Target, a polynucleotide kinase (PNKP) phosphatase domain-containing protein: MIYFVDLDFTITDPTHRLTKMPTENLDKVESWIEYNKACGGDSPIYDVIRVINALSDNGHLIYILTGRSSHAYMETIDWLISNGVCFDKIFMRGRTDSRKDYHIKLEVIKSFDKDEVVGVFEDNPEVIKVLRENGYRVFDVGNHKDKTRADIANHGHD

Starting binder, a nanobody numbered sequentially along its chain: QVQLVQSGGGLVQAGGSLRLSCAASVRIDSRYYLGWYRQAPGKQRELVADIINDDDTNYADSGKGRFTISRDNAKNTVYLQMNRLKPEDTAVYYCHALRFGRGSDEAWGQGTQVTVSS

Modelled complex:
């Protein structure tokens, strides 16, 4: 059975790189490249990673599903391996795909048979809402304190 | 522990083609990152191409459109097809395998020389 797992604010803490967020052209993939490529410094969210690894150890498939563009592919893979995350596939935003996270993520999830998908670990309220409206189970891991929801909401366009 | 054995290098004229092979000692499945790197004299080792999820390929700009990475799961082998070779492609080429997860397994091939004459 498949579990999809988000990265930023789900198993990684990107707080250290918030100063690299774009201040303009927030709907352009290129604007986010520097921010995304700095992900090697993210702190791991161990409690969620331990759950993910336990699911993998029990024979489930772990598919990473992130709005980061594939410009940050190597940095993302290096981080996942260095922090011992057990995963079977990774799906990233295409280098020219400027759509909102929920569009990209829903498209990937719908490419699998619904009976193969257990659910999605996710923190982004907008993504969670869209996934639930489409009949998917969501394991909401969001910390709803003062965080930069602007970077999540402004990446990409409808 | 995974071991990688490379073959297929050599001397070729500019405009020619070579196919590099990298055979793994264990079954390679979708949990493996597979990549080809190269190192020219006096330069740092650089990524040429990689493949993840069995079919998600990425290419460095230097070889994009000329190089193709592929894998044959039945033979536990990853390939780099290099077409329209240029003298600046002259380097030692290394394959790289990295298994995801706890106790991750990593290996580099022994390297194979590719020399492109003008």
């Amino acid at each position: 059975m498949i579990y999809f797992v988000d990265l930023d604010f789900t198993i990684t803490d990107p707080t250290h790189r918030l100063t690299k967020m774009p201040t303009e052209n927030l709907d352009k993939v290129e604007s986010w490249i520097e921010y995304n490529k700095a992900c090697g410094g993210d702190s791991p969210i161990y409690d969620v990673i331990r759950v993910i690894n336990a699911l993998s150890d029990n024979g489930h498939l772990i598919y990473i599903l992130t709005g980061r563009s594939s410009h940050a592919y190597m940095e993302t893979i290096d981080w996942l391996i260095s922090n011992g995350v057990c995963f079977d596939k990774i799906f990233m935003r295409g280098r020219t795909d400027s759509r909102k996270d929920y569009h990209i993520k829903l498209e990937v999830i719908k490419s699998f048979d619904k009976d193969e998908v257990v659910g999605v670990f996710e923190d982004n309220p907008e993504v969670i809402k869209v996934l639930r409206e489409n009949g998917y189970r969501v394991f909401d891991v969001g910390n709803h304190k003062d965080k930069t929801r602007a970077d999540i909401a402004n990446h990409g366009h409808d | 522990q995974v071991q990688l054995v490379q073959s297929g290098g050599g001397l070729v004229q500019a405009g020619g083609s070579l196919r590099l092979s990298c055979a793994a000692s264990v079954r390679i499945d979708s949990r493996y990152y597979l990549g080809w790197y190269r190192q020219a004299p006096g330069k740092q080792r650089e990524l040429v191409a990689d493949i993840i999820n069995d079919d998600d390929t990425n290419y460095a700009d230097s070889g994009k459109g000329r190089f193709t990475i592929s894998r044959d799961n039945a033979k536990n082998t990853v390939y780099l097809q290099m077409n329209r070779l240029k003298p600046e492609d002259t380097a030692v080429y290394y394959c790289h395998a990295l298994r995801f997860g706890r106790g991750s397994d990593e290996a580099w091939g022994q390297g194979t020389q590719v020399t492109v004459s003008s």

The target site spans helical residues Y73, M74, I77, D78 and I81, strand residues K89, I90 and F91, and loop residues S70, F87, D88 and R95. All structures and binding effects here are inferred by computation, not observed. Each round mutates the incumbent, the best binder so far, and is compared with it. The starting binder has no reliable pose.

In round 1, what comes of I52A/F100W, which shrinks a CDR2 side chain and enlarges a CDR3 ring?

Prediction: The variant ranks worse and is dropped. Neither design settles into a reliable pose, so contacts offer no explanation.

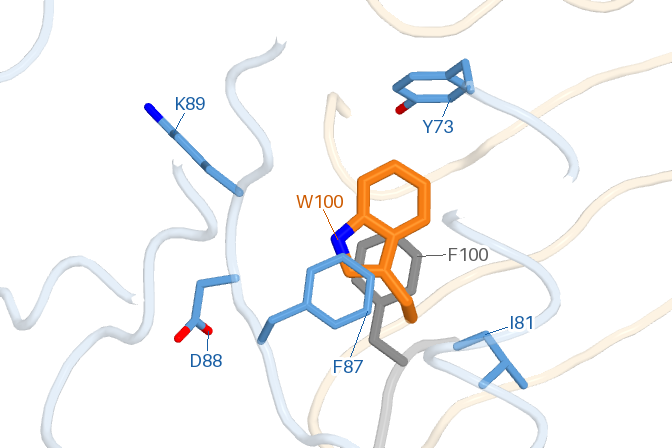
F100W beside target Y73, I81, F87, D88 and K89, with the old side chain gray, the new one orange and target residues blue. Each close-up shows one of several predicted models, with close polar atoms joined by dashes; only those that persist from model to model count as bonds in the text.

Round 2 tries I52V/F100W. How does valine fare at 52?

Prediction: Computed binding goes up sharply, and this becomes the incumbent. A pose emerges, with V52 against target Y73. W100 lies on target I77, I81, F87 and I90 and hydrogen-bonds to the backbone of F87 and D88, a role suited to its broad ring and NH donor. Only position 52 differs from round 1, so tryptophan alone is insufficient; valine probably supplies packing that alanine cannot.

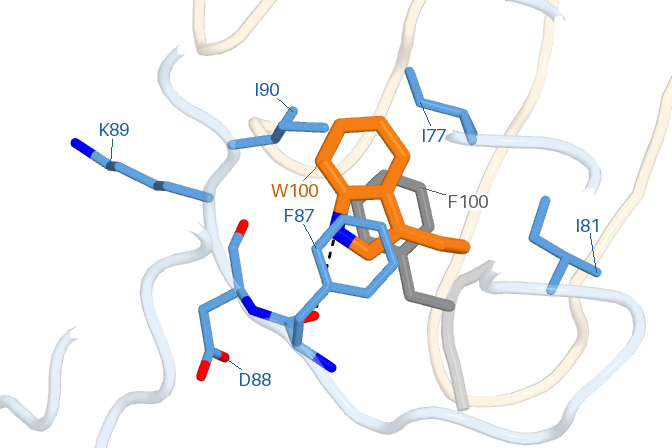
F100W among target I77, I81, F87, D88, K89 and I90.

What happens in round 3, with N58L/Y59W in CDR2 and W100Y in CDR3?

Prediction: The variant is far inferior by the score. No dependable pose remains. In the incumbent, N58 hydrogen-bonds to target S70, Y59's backbone bonds to target R95, and W100 covers the hydrophobic patch. Leucine lacks N58's polar amide and tyrosine reshapes the ring at 100, but the blame cannot be divided.

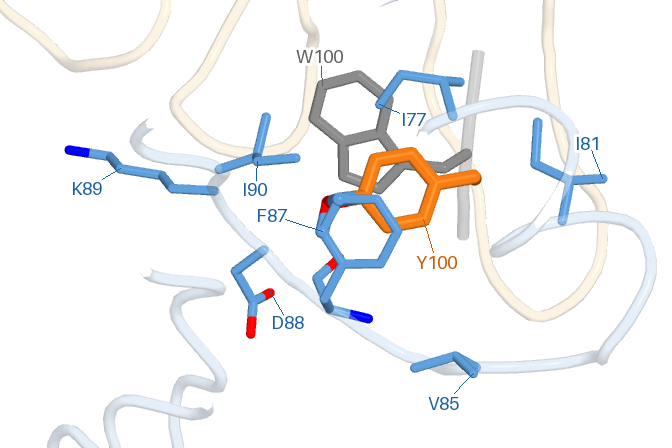
W100Y near target I77, I81, F87, D88 and I90.

Round 4 replaces aromatics with polar residues, Y59E/W100S. What follows?

Prediction: Predicted affinity is lower, and the incumbent stays. The pose shifts and E59 loses hold of target R95. S100 hydrogen-bonds to target Y73 and still touches I77 and F87, but no longer I81 or I90. Binder D50 gains a salt bridge to target R95 while binder R31 loses one to D88. Serine seems too small for the patch.

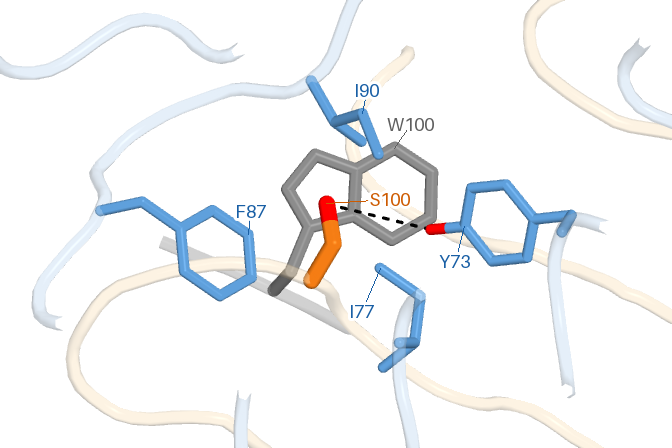
W100S with target Y73, I77, F87 and I90, the old binder overlaid on the new pose.

How does Y32F/D56Q/G103D, a mutation in each CDR, do in round 5?

Prediction: It ranks better, and all three are carried forward. Positions 32 and 103 make no lasting contact before or after. D56 only grazed target F91, whereas Q56 packs against it, plausibly because a longer, neutral side chain suits an aromatic neighbour. Binder R31 also gains packing on target D88, and binder D54 a salt bridge to K89. No mutation can take sole credit.

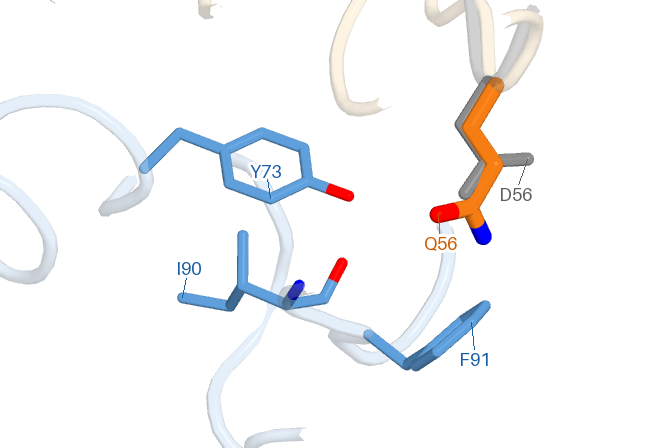
D56Q beside target Y73, I90 and F91.

Round 6 makes V52A/Y59W, both in CDR2. What is the effect?

Prediction: The predicted effect is strongly negative. The model cannot place the binder with confidence. Y59 only brushed target R95, while V52 rested on Y73. Alanine again looks too short, although W59 also appeared in round 3 and may contribute.

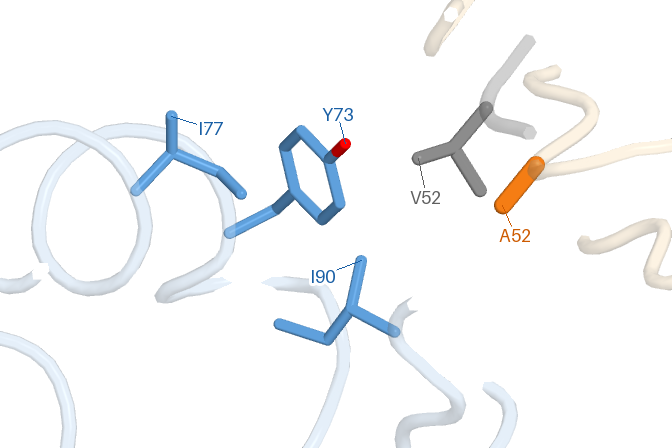
V52A near target Y73, I77 and I90.

What about the neighbouring CDR2 mutations V52I/N53G in round 7?

Prediction: Computed binding drops steeply. The binder repositions, and residue 52 leaves target Y73 for F87 and D88. G53 keeps neither N53's packing on target K89 nor its hydrogen bond to the I90 backbone. Binder L47 now meets target Y73 and M74, apparently without making up the loss.

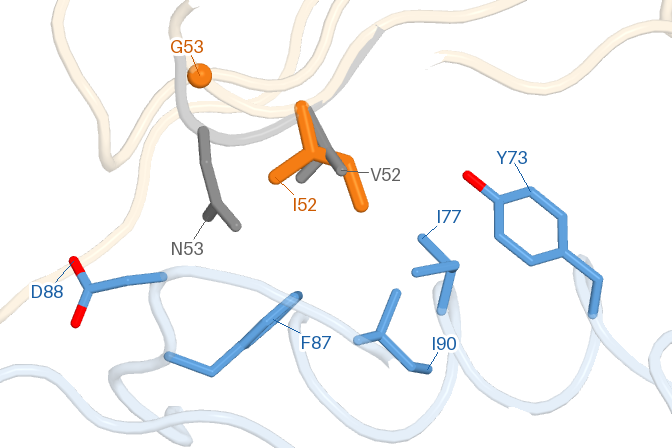
V52I/N53G with target Y73, I77, F87, D88 and I90, the old binder overlaid on the new pose.

In round 8, how does R31I in CDR1 work with L98Y in CDR3?

Prediction: The pair ranks much worse. I31 gives up R31's packing and salt bridge with target D88, and binder D54 loses its bridge to K89. L98 touched target I77 and D78; Y98 packs on M74, I77 and I81 and hydrogen-bonds to D78. Those gains may be outweighed by leaving D88 without its polar partner.

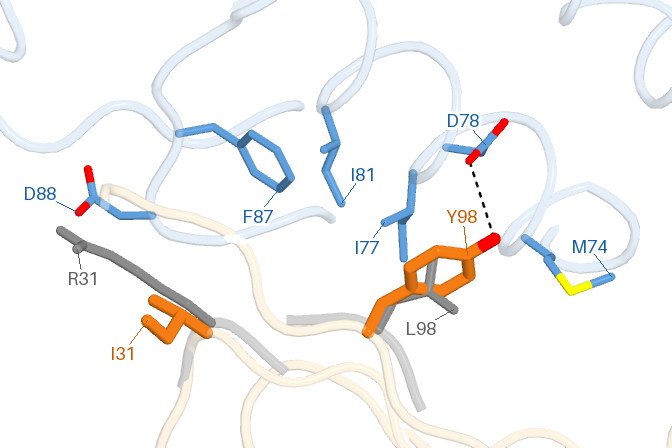
R31I/L98Y with target M74, I77, D78, I81, F87 and D88.

Round 9 removes hydroxyls through Y33F/Y59F. What does that do?

Prediction: The variant is greatly inferior by the score. Its pose is uncertain. Y33 in CDR1 lay against target Y73 and I77, and Y59 skimmed R95. Neither showed a hydroxyl hydrogen bond, so the contacts do not explain this.

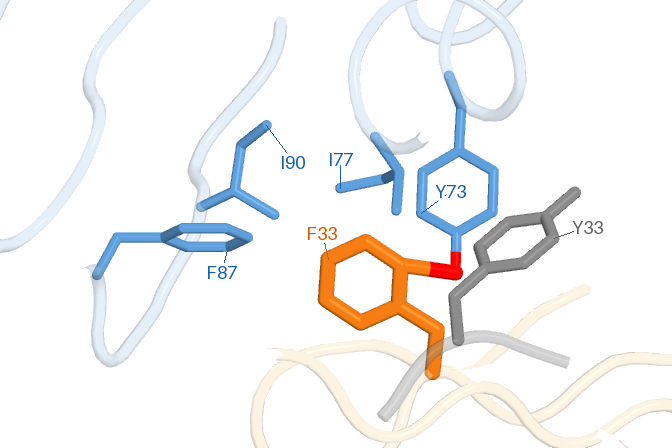
Y33F near target Y73, I77, F87 and I90.

What does round 10 yield with the larger side chains of S30Q/Q56F?

Prediction: Predicted affinity is much lower. Q30 in CDR1 packs on target K89, which serine scarcely reached. F56 lies on target Y73, where Q56 lay on F91, and binder D54's bridge to K89 disappears. The added bulk may unsettle contacts along the target strand.

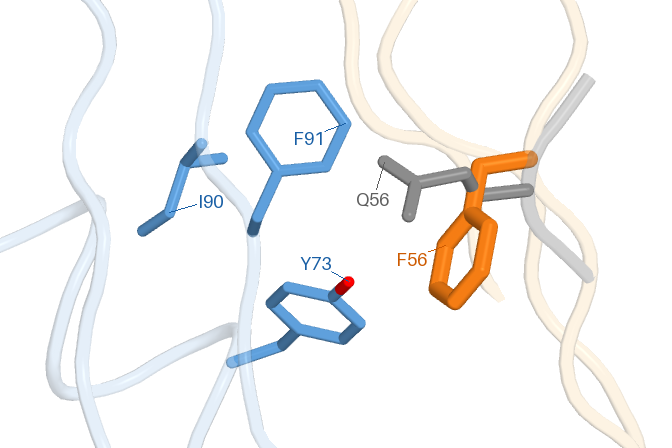
Q56F beside target Y73, I90 and F91.

Round 11 introduces Y33D/N58D/L98T. How does this more polar surface fare?

Prediction: It ranks far worse. No credible pose is found. Y33 and L98 both packed on target I77, a nonpolar surface that aspartate and threonine probably cover poorly. D58 also lacks the amide of N58, which bonded to target S70.

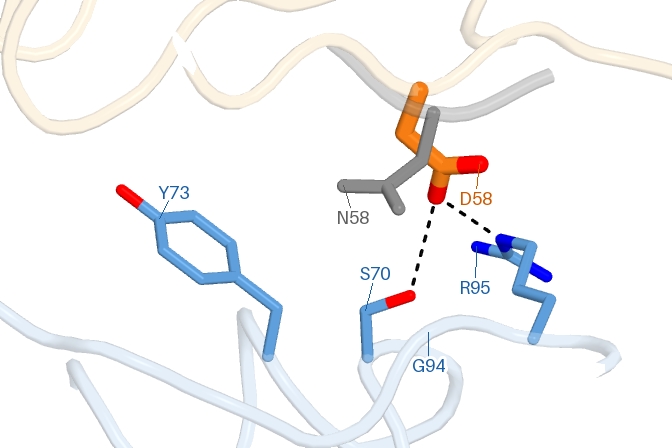
N58D near target S70, Y73, G94 and R95.

And Y33A/N58D/Y59Q in round 12?

Prediction: Computed binding goes down. A33 keeps target Y73 but loses I77, while D58 and Q59 make no stable contact. Framework Y37 and L47 pick up target Y73, yet binder D54 loses its bridge to K89. Aspartate at 58 does not pair with target R95, despite their opposite charges.

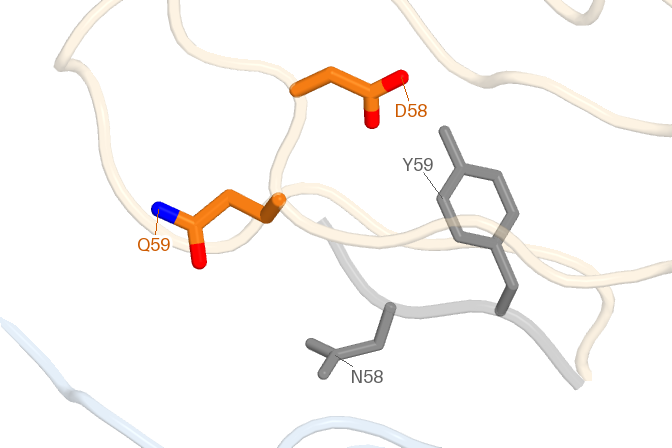
N58D/Y59Q with the old binder overlaid on the new pose and no target residue close enough to draw.

In round 13, what results from S30E/R31F in CDR1 plus S104W in CDR3?

Prediction: The predicted effect is negative and large. The pose becomes unreliable. Both serines touched the target only lightly, S30 at D88 and K89, and S104 at I81. E30 might repel target D88, F31 cannot hydrogen-bond to it through its side chain, and W104 might crowd I81; these causes remain unseparated.

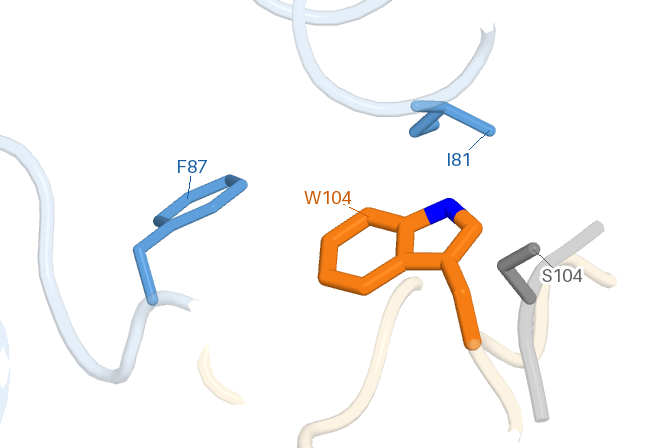
S104W beside target I81 and F87.

Round 14 tests N58V/W100F. Where does it land?

Prediction: It is far inferior by the score. V58 trades target S70 and R95 for Y73. F100 packs on target I81, F87 and D88 but loses I77, I90 and the hydrogen bond to F87's backbone. Phenylalanine's smaller ring, with no NH donor, is a likely contributor.

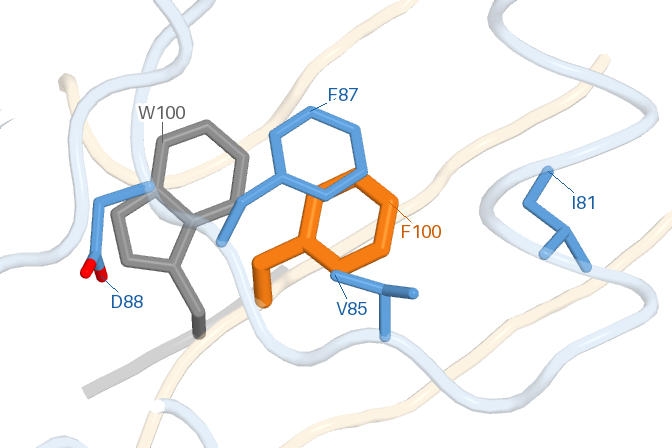
W100F with target I81, V85, F87 and D88, the old binder overlaid on the new pose.

What do tyrosines in CDR1 and CDR3, R31Y/H96Y, do in round 15?

Prediction: Predicted affinity is higher, making this the new incumbent. Y31 still packs on target D88 and replaces the salt bridge with a hydrogen bond, which the I31 and F31 side chains could not offer. Y96 contacts target M74 as histidine did, now joined by framework Y37 and W108, and binder S104 settles against I81. This packing may offset the loss of binder D54's bridge to K89, N58's bond to S70 and L98's contact with D78. Neither mutation is tested alone.

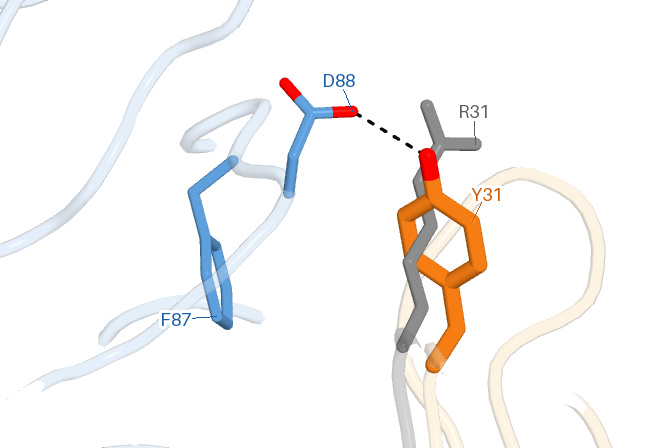
R31Y beside target F87 and D88.

Round 16 restores starting residues through V52I/Q56D/W100F. How do they fit now?

Prediction: Computed binding falls a long way. No trustworthy pose remains. The mutations alter V52's contact with target Y73, Q56's slight touch on I90 and F91, and W100's packing and backbone bond at F87, so any could matter.

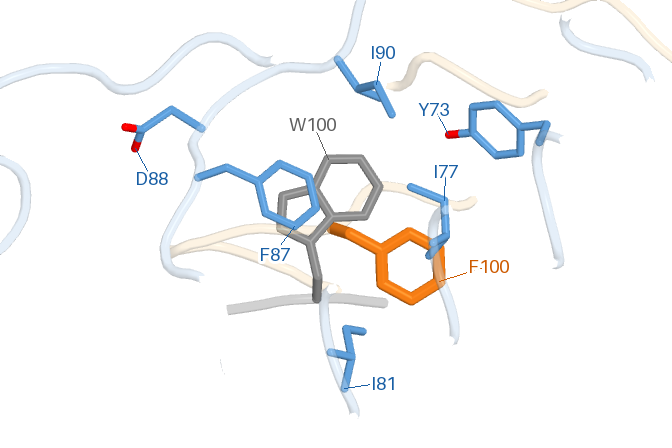
W100F among target Y73, I77, I81, F87, D88 and I90.

What happens in round 17 with V52I/W100F, keeping Q56?

Prediction: This too ranks much worse, again without a reliable pose, so Q56D is not needed for the drop. Reversing round 2 suggests that V52 on target Y73 and W100 on the hydrophobic patch, together, still underpin the modelled interface.

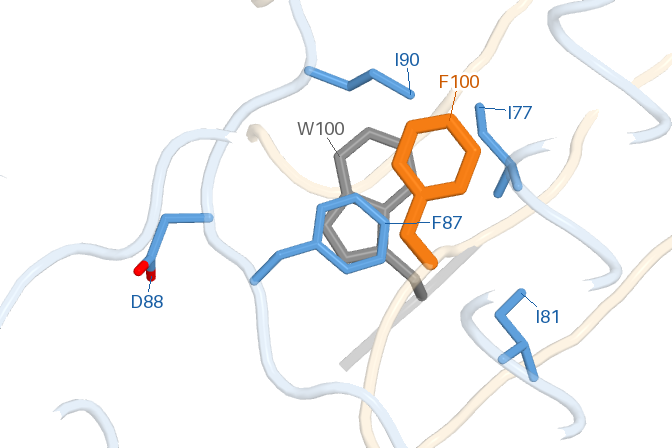
W100F with target I77, I81, F87, D88 and I90, the variant overlaid on the earlier pose.

The best design overall comes from round 15 and carries R31Y/Y32F/I52V/D56Q/H96Y/F100W/G103D. It ranks far better than the start, with a confidently predicted interface.

Final sequence: QVQLVQSGGGLVQAGGSLRLSCAASVRIDSYFYLGWYRQAPGKQRELVADIVNDDQTNYADSGKGRFTISRDNAKNTVYLQMNRLKPEDTAVYYCYALRWGRDSDEAWGQGTQVTVSS

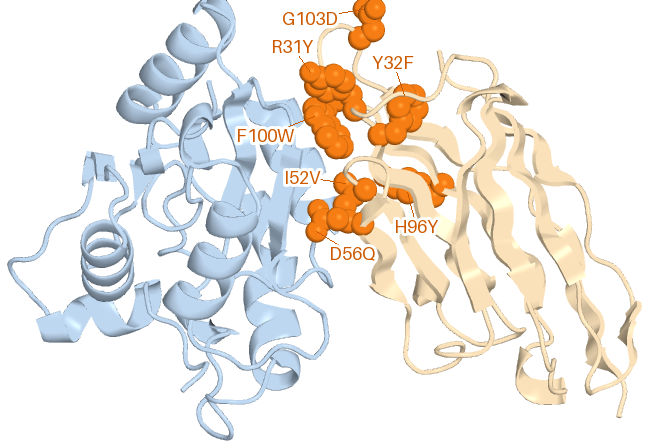
The final complex, with the target pale blue, the binder pale orange and side chains that differ from the start as orange spheres.

For this target, the predictions favor hydrophobic coverage edged with hydrogen bonds. Binder W100 covers target I77, I81 and F87 and bonds to the F87 backbone, supported by binder L98 and S104. Target Y73 is best met by a compact valine at 52 and by Y33. Binder Y37, Y96 and W108 gather aromatic rings around target M74. At the edge, position 31 does best with a hydrogen-bond donor for target D88, and binder N53 holds K89 and the I90 backbone. Salt bridges appear dispensable, and binder E106 remains near like-charged target D78, an untested possible weakness.

The predictions disfavor alanine or isoleucine at 52, smaller residues at 100, wholly nonpolar side chains at 31, and replacing Y33, N53, N58, Y59 or L98 as tried here. Since these mutations came in combinations, each warning is an inference.